Designing an antibody Fv against a bacterial YwbE family protein

Our target is a YwbE family protein from bacteria: MDGTKRADIEPGKKVKVVQKQDQPSGKLTEGVVKDILTNSKSHHHGIKVRLESGIVGRVKEIEN

We start from this Fv, numbered sequentially along each chain: VH: QVQLVQSGAEMKKPGASVKVSCKASGYTFTAASIHWVRQAPGQGLEWMGWIQTLDGKTNYAQKFQDWVTMTRDTSINTAYMELRLRSDDTAVYYCARTDPYPDQTIFEDWGQGTLVTVSS VL: DIQMTQSPSFLSASVGDRVTITCRASQGINNYLAWYQQKPGKAPKLLIYAASTLQRGVPSRFGGSGSGTEFTLTISSLQPEDFATYYCQQSYDEPLTFGPGTKVEIK

Here is the predicted structure of the unmutated complex.
């Protein structure tokens, strides 16, 4: 799943995100979702989350 | 300064295809997506879909799903929209850029538009 | 799909008038609404996003308000250069949709 739909994401899911500084390169950072920051039903760049590590990014991959 | 420069006007017949180009400058091309929006003469704006320029992923409005193909060439910072034309596809076709970080999907920068005229 | 409507479809006003344009969504979209200005022969220009946030470089006579399903664009003192068609656009869910437009003419 590509992380563009808010309904596919919940706290505790393992994800890969793109941080703001990594948007040009597409570098992925792994983590576990703590908070869902995007309030729209979808976002074409991915739902913005905060990971348990404190990292904020847009979800590009969802484990499972 | 962000610029999106589109290819020139086209005159086509129903059944032909058109490929409109959108050359980007003034930002990192892979850092943002390109959307395509069209406007029939005297009508409103109609969203067609987007392409993620980094990886080439696309999402098309259902109306265009079997008719449009969006591509890009990152070596020349150019997005393309190819449409298999029907008689009601006369419109100005715009490319527009979105920044990935704001939660709002907004079209901050637009190309100048490409008139595609479909005549029998 | 989220349908967007606008009222009025057309209005005529004098320089200096206060103008209000309404946009309505068929379901709640929180504040995921933008306003665009389009002059004849030109691409749309972003005026307002997040319902009420003024885009950089846009004159302060433009203002936006609303949330949920009902939104307004206000021009506090209409200027001759404000002759244009105005569109709202939601970004709450795909497909992204625009209102049908409001044409503003200056007397």

Every structure and every change in binding here is predicted rather than measured.

Round 1. Our calculations indicate that VH A31D/P100I with VL Y92W disfavors complex formation. In the parent sequence, VH A31 rests against target P24, VH P100 against target Q23 and H45, and VL Y92 against target S40 and K41. The variant cannot be placed reliably on the target, so we cannot tell which substitution is responsible. We keep the parent sequence.

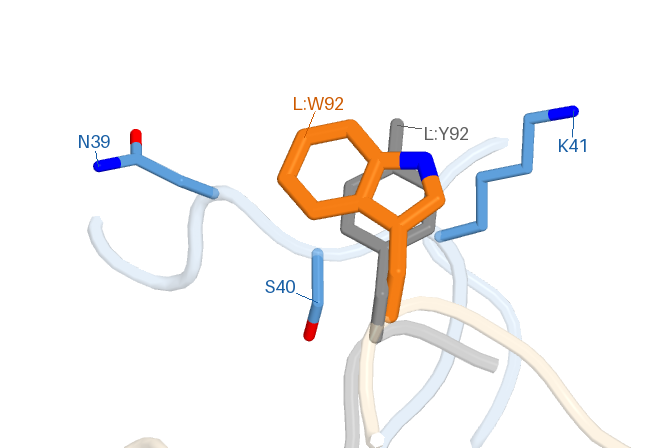
VL Y92W beside target N39, S40 and K41, with the old side chain gray, the new one orange and the target blue. Here and below, any dashes link polar atoms that lie close in one sampled model; some don't hold up in repeat predictions, and the text doesn't count them.

Round 2. For VH S33D, in CDR-H1, predicted affinity improves over the parent sequence. Serine already hydrogen-bonds to the target's loop histidines, H44 and H45. Aspartate keeps both bonds and also packs against H45. Nearby, VH H35 lets go of target H44 while VL E94 bonds to it. A carboxylate plausibly suits histidines, which can donate hydrogen bonds and carry positive charge. We carry VH D33 forward.

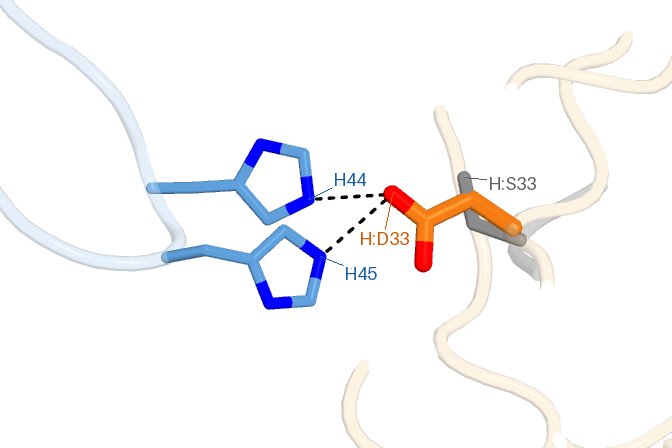
VH S33D with target H44 and H45, the old binder overlaid on the new pose.

Round 3. Here's the takeaway for VH D33N: predicted binding deteriorates. Asparagine still touches both target histidines, even adding backbone hydrogen bonds, although VH Q52 stops packing against them. Since the amide is about the size of the acid, the missing charge is a likely explanation. Aspartate stays.

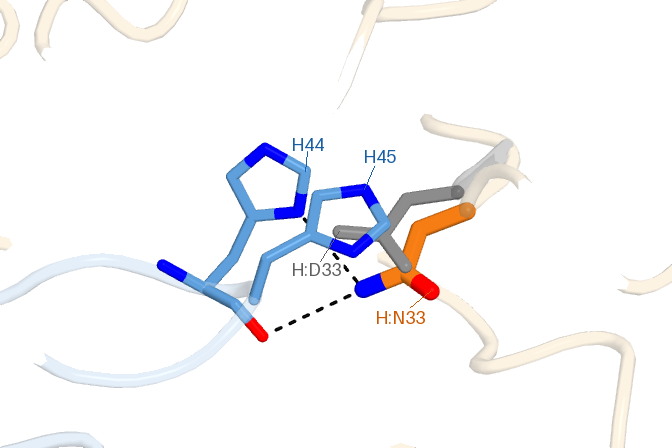
VH D33N with target H44 and H45, the old binder overlaid on the new pose.

Round 4. If we introduce VH Q52Y, in CDR-H2, the computed verdict is improved binding. Glutamine lies against both target histidines, tyrosine against only H45, and VL E94 loses its bond to target H44. An aromatic ring may be a better partner for the histidine ring, but the contacts alone do not explain the gain. VH Y52 joins the parent sequence.

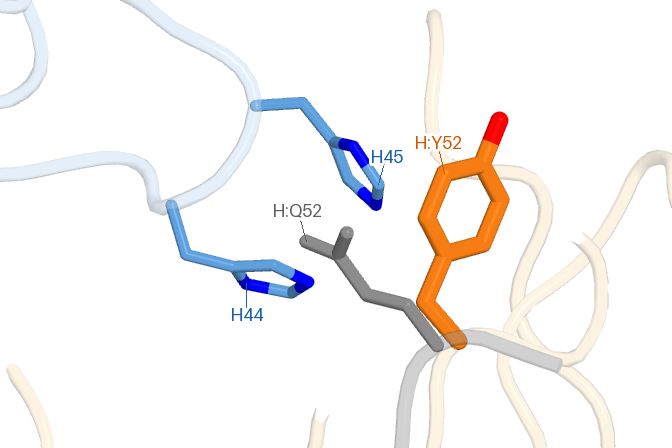
VH Q52Y with target H44 and H45.

Round 5. Following VH Y101F, in CDR-H3, the complex shows impaired predicted binding. Removing the hydroxyl preserves the packing on target K20 and the backbone hydrogen bonds to target K48 and R58. Packing against K48 is lost, which may account for the cost in this setting. We leave the tyrosine in place.

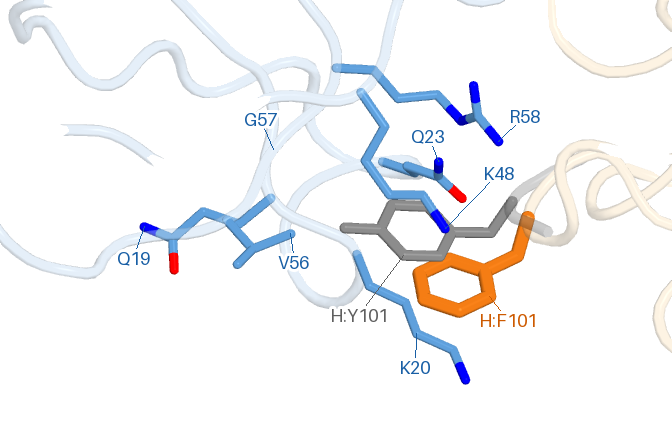
VH Y101F among target Q19, K20, Q23, K48 and R58.

Round 6. The modeled complex suggests that VH T105E, in CDR-H3, leaves binding about the same. Threonine only grazes target H43. The longer glutamate reaches target H44 with a hydrogen bond, and VL E94 regains its own bond there. Perhaps these bonds only repay the cost of taking charged groups out of water. The parent sequence stands.

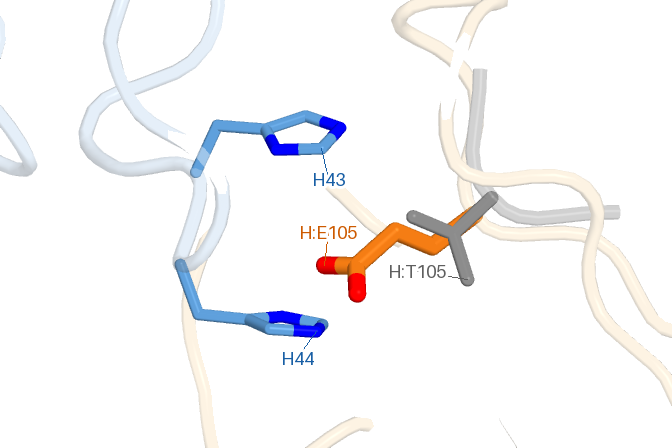
VH T105E with target H43 and H44.

Round 7. Our calculations indicate that VL D93N, in CDR-L3, strongly disfavors complex formation. Aspartate packs against target K41, forms a salt bridge with it and hydrogen-bonds to target S42. Asparagine merely brushes S42. So small a change in shape points to the negative charge as what holds this residue to the target loop, and we keep it.

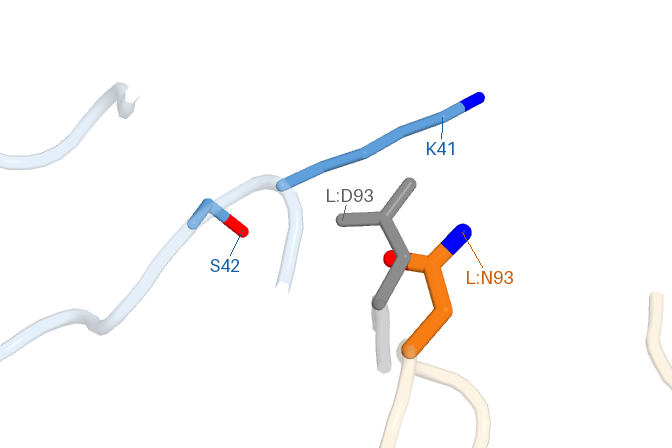
VL D93N with target K41 and S42.

Round 8. For the reversion VH D33S, predicted affinity declines. Serine retains the hydrogen bonds to target H44 and H45 but gives up the packing on H45. Renewed contacts from VH T28, T30 and A31 to target P24 do not appear to compensate. Aspartate outperforms both neutral residues, supporting a role for its charge, and it stays.

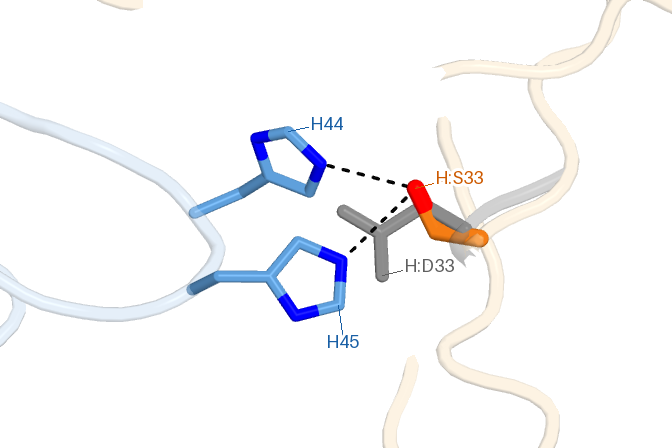
VH D33S with target H44 and H45, the old binder overlaid on the new pose.

Round 9. The takeaway for VH Y101F/D103L with VL Y92H is that predicted binding deteriorates sharply. VH F101 touches more of the target than tyrosine does, including Q19, Q23 and G57. However, VH L103 trades a salt bridge to target R58 and a hydrogen bond to target T38 for packing alone. VL H92 has no stable contact, where tyrosine holds target S40 and K41. Either loss could matter, and we discard the set.

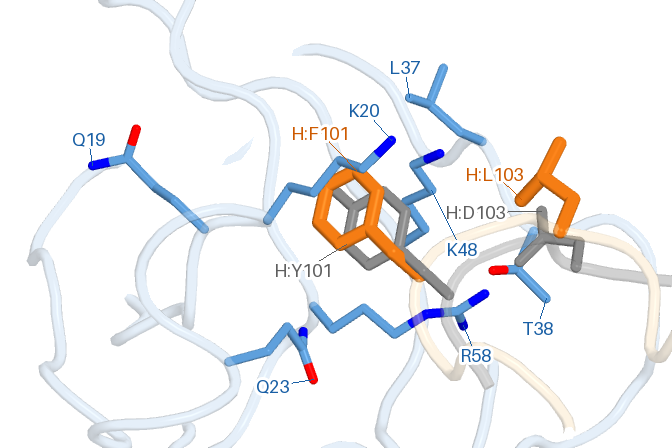
VH Y101F/D103L among target Q19, K20, Q23, L37, T38, K48 and R58.

Round 10. With VH P100Y, in CDR-H3, the computed verdict is improved binding. Proline packs on target H45 and bonds through its backbone to target R58. Tyrosine gives up that bond but lies against target Q23, H45 and R58 together. VH T30 and Y52 also gain hydrogen bonds to target Q23. The large ring seems to bridge the target's helix, loop and strand, and we carry it forward.

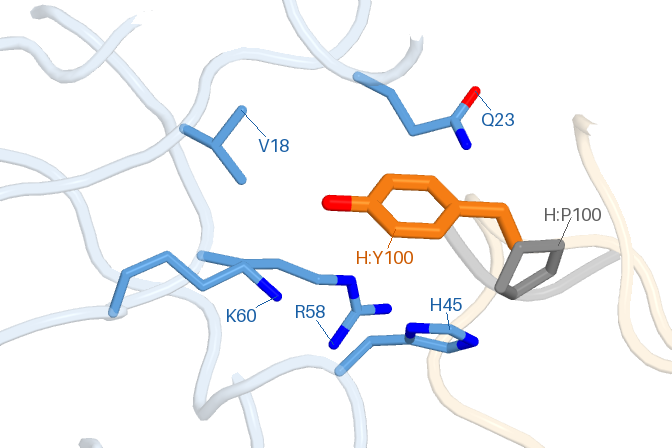
VH P100Y among target V18, Q23, H45, R58 and K60.

Round 11. Following VH T105E on this updated parent sequence, the complex shows essentially unchanged predicted binding. Again, a glancing contact with target H43 becomes a hydrogen bond to target H44. An acid near a histidine is apparently not enough in itself, so threonine remains.

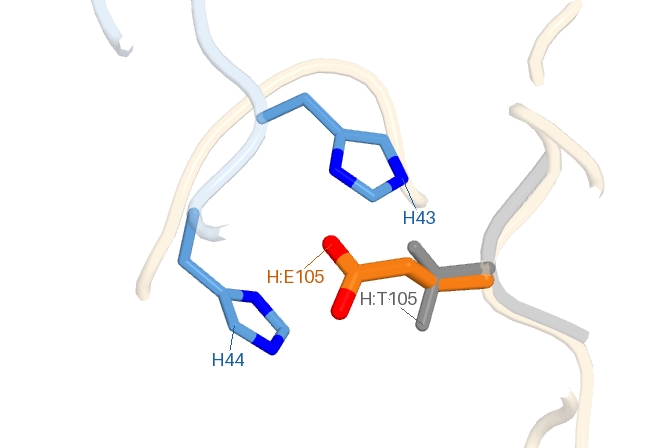
VH T105E with target H43 and H44.

Round 12. The modeled complex suggests that VH P102A, in CDR-H3, makes little difference to binding. The hydrogen bond to target R58 comes from the backbone, so alanine supplies it as proline does. Next door, VH D103 leaves target T38 and moves its salt bridge from target R58 to K48, seemingly an even trade. We retain proline.

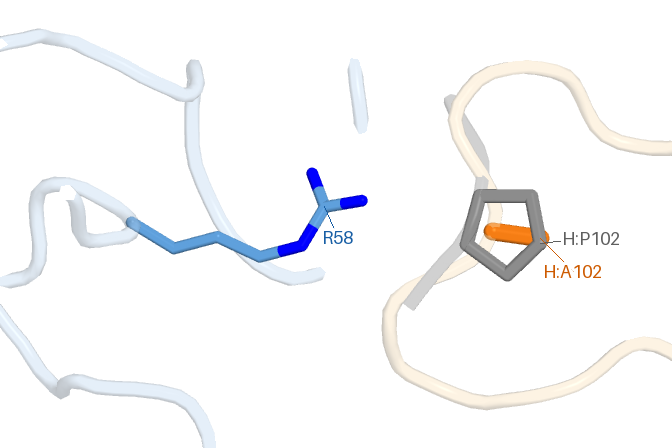
VH P102A with target R58.

Round 13. Our calculations indicate that VH Y52N strongly disfavors complex formation. Tyrosine packs on target H45 and bonds to target Q23, whereas asparagine makes only a faint contact with target K60. Other hydrogen bonds go too, including the one from VH D33 to target H45. The short side chain probably cannot span this gap, and we keep tyrosine.

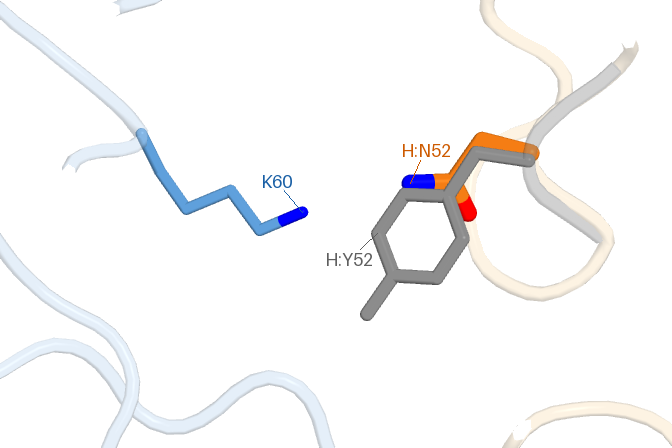
VH Y52N with target K60, the old binder overlaid on the new pose.

Round 14. For VH Y101D/D103N with VL Y92F, predicted affinity falls steeply. VH D101 forms salt bridges with target K48 and R58, but loses tyrosine's backbone bonds to them and its packing on target K20. VH N103 gives up target T38 and the salt bridge to R58. VL F92 preserves tyrosine's contacts, so suspicion falls on the VH pair, though neither substitution is isolated. None is kept.

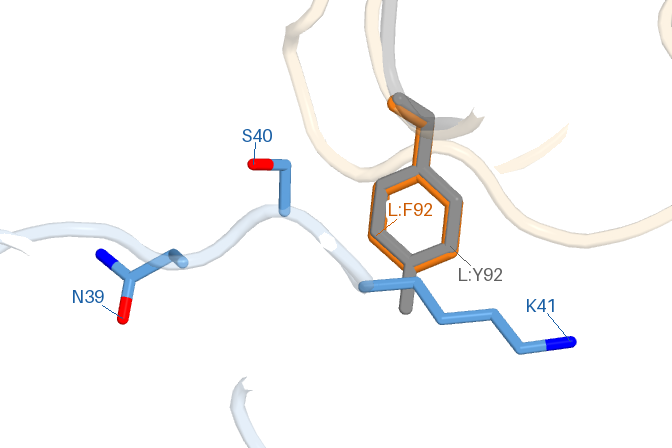
VL Y92F with target N39, S40 and K41.

Round 15. The takeaway for VH Y52R with VL S91L/E94P is much weaker predicted binding. In the parent sequence, VH Y52 engages target Q23 and H45, VL S91 skims target S40, and VL E94 bonds to target H44. The variant has no dependable modeled position. Arginine may suit this basic surface poorly, or proline may distort CDR-L3, but we cannot separate the causes. We drop all three.

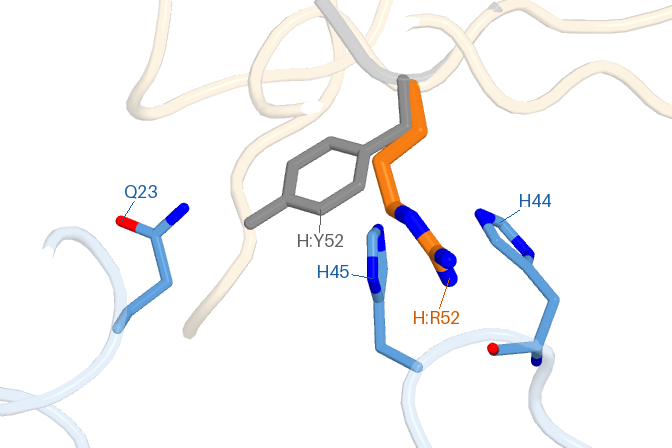
VH Y52R with target Q23, H44 and H45, the variant overlaid on the earlier design's pose.

Round 16. If we introduce VH Y100L, the computed verdict is impaired binding. Leucine behaves like the original proline, packing on target H45 and bonding through its backbone to target R58. Tyrosine's packing on target Q23 and R58 disappears, as do the neighbors' bonds to Q23. Hydrophobicity alone seems insufficient without the ring's reach, so tyrosine stays.

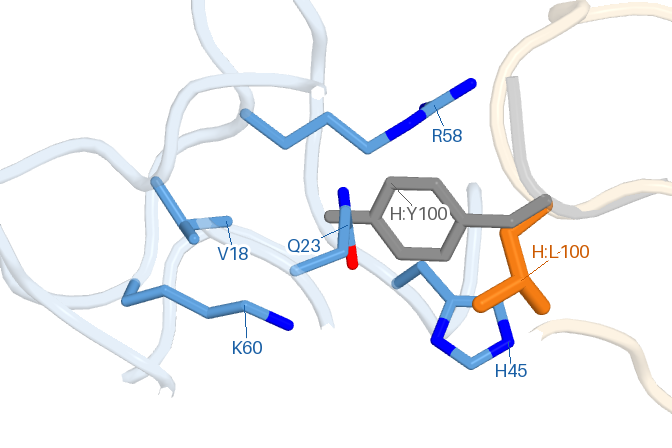
VH Y100L among target V18, Q23, H45, R58 and K60.

Round 17. Following VH D33K, the complex shows severely impaired predicted binding. Aspartate bonds to target H44 and H45, but with lysine we get no trustworthy complex to inspect. A long, positive side chain would be a poor match for these histidines, consistent with the preference for an acid here. We keep aspartate.

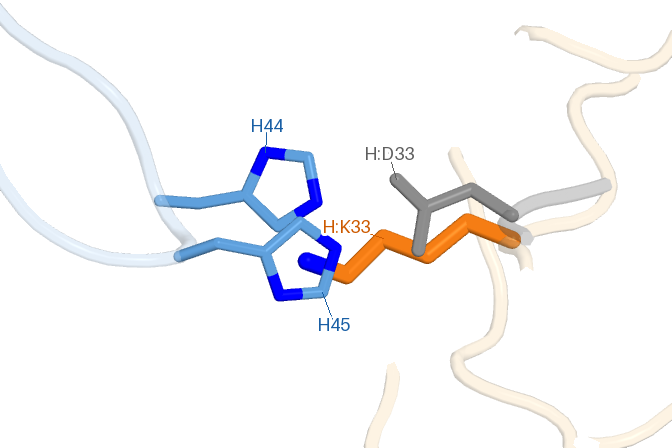
VH D33K with target H44 and H45, the variant overlaid on the earlier design's pose.

Round 18. The modeled complex suggests that VH Y101F/P102S with VL Y32N tightens binding. VH F101 extends its packing from target K20 to Q19, K48, G57 and R58, while VH S102 keeps the backbone bond to R58. In CDR-L1, VL N32 loses tyrosine's bond to the target S40 backbone but adds one to the side chain of target N39. VH Y100 also bonds to target K60, and VH D103 switches from target R58 to K48. We adopt all three without crediting any one. VH Y101F is unfavorable alone in round 5, so its context probably matters.

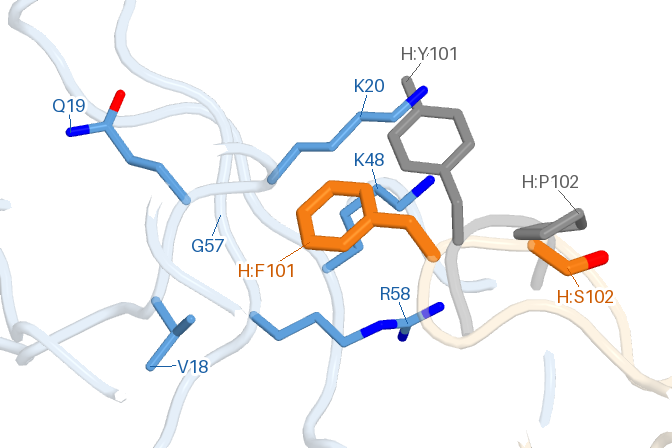
VH Y101F/P102S among target V18, Q19, K20, K48, G57 and R58.

That gives our best design, carrying VH S33D/Q52Y/P100Y/Y101F/P102S and VL Y32N. It has a confidently modeled interface and is predicted to bind far better than the starting Fv: VH: QVQLVQSGAEMKKPGASVKVSCKASGYTFTAADIHWVRQAPGQGLEWMGWIYTLDGKTNYAQKFQDWVTMTRDTSINTAYMELRLRSDDTAVYYCARTDYFSDQTIFEDWGQGTLVTVSS VL: DIQMTQSPSFLSASVGDRVTITCRASQGINNNLAWYQQKPGKAPKLLIYAASTLQRGVPSRFGGSGSGTEFTLTISSLQPEDFATYYCQQSYDEPLTFGPGTKVEIK

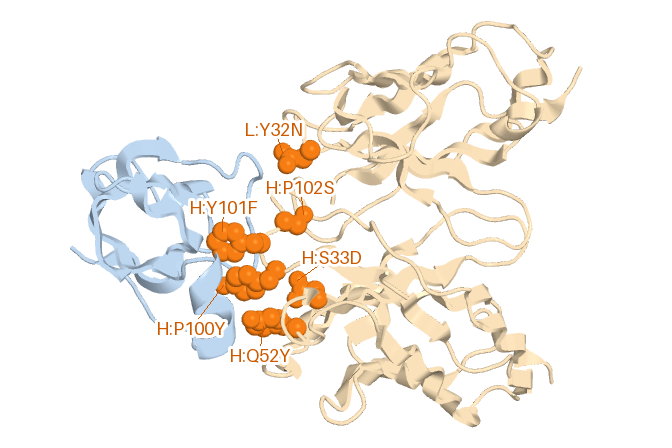
The final complex, with the target pale blue, the binder pale orange and side chains that differ from the start as orange spheres.

So what does this target want? The predictions favor two well-placed acids along its loop: aspartate at VH 33 for target H44 and H45, and aspartate at VL 93 for target K41 and S42. They also favor tyrosines at VH 52 and VH 100, both reaching target Q23 and H45.

With less certainty, they favor an aromatic ring at VH 101 against target K20 and K48, an acid at VH 103 for target K48 or R58, and a large aromatic at VL 92 against target S40 and K41. VL N32 pairs with target N39, though it is tested only in combination. VH 102 makes its contact through the backbone and appears tolerant of small residues.

The predictions argue against neutralizing VH D33 or VL D93, reversing the charge at VH 33, or shrinking either VH tyrosine. Nor do they reward every extra hydrogen bond, as glutamate at VH 105 shows. They favor charge where it meets the right partner, and rings large enough to touch several parts of the target at once.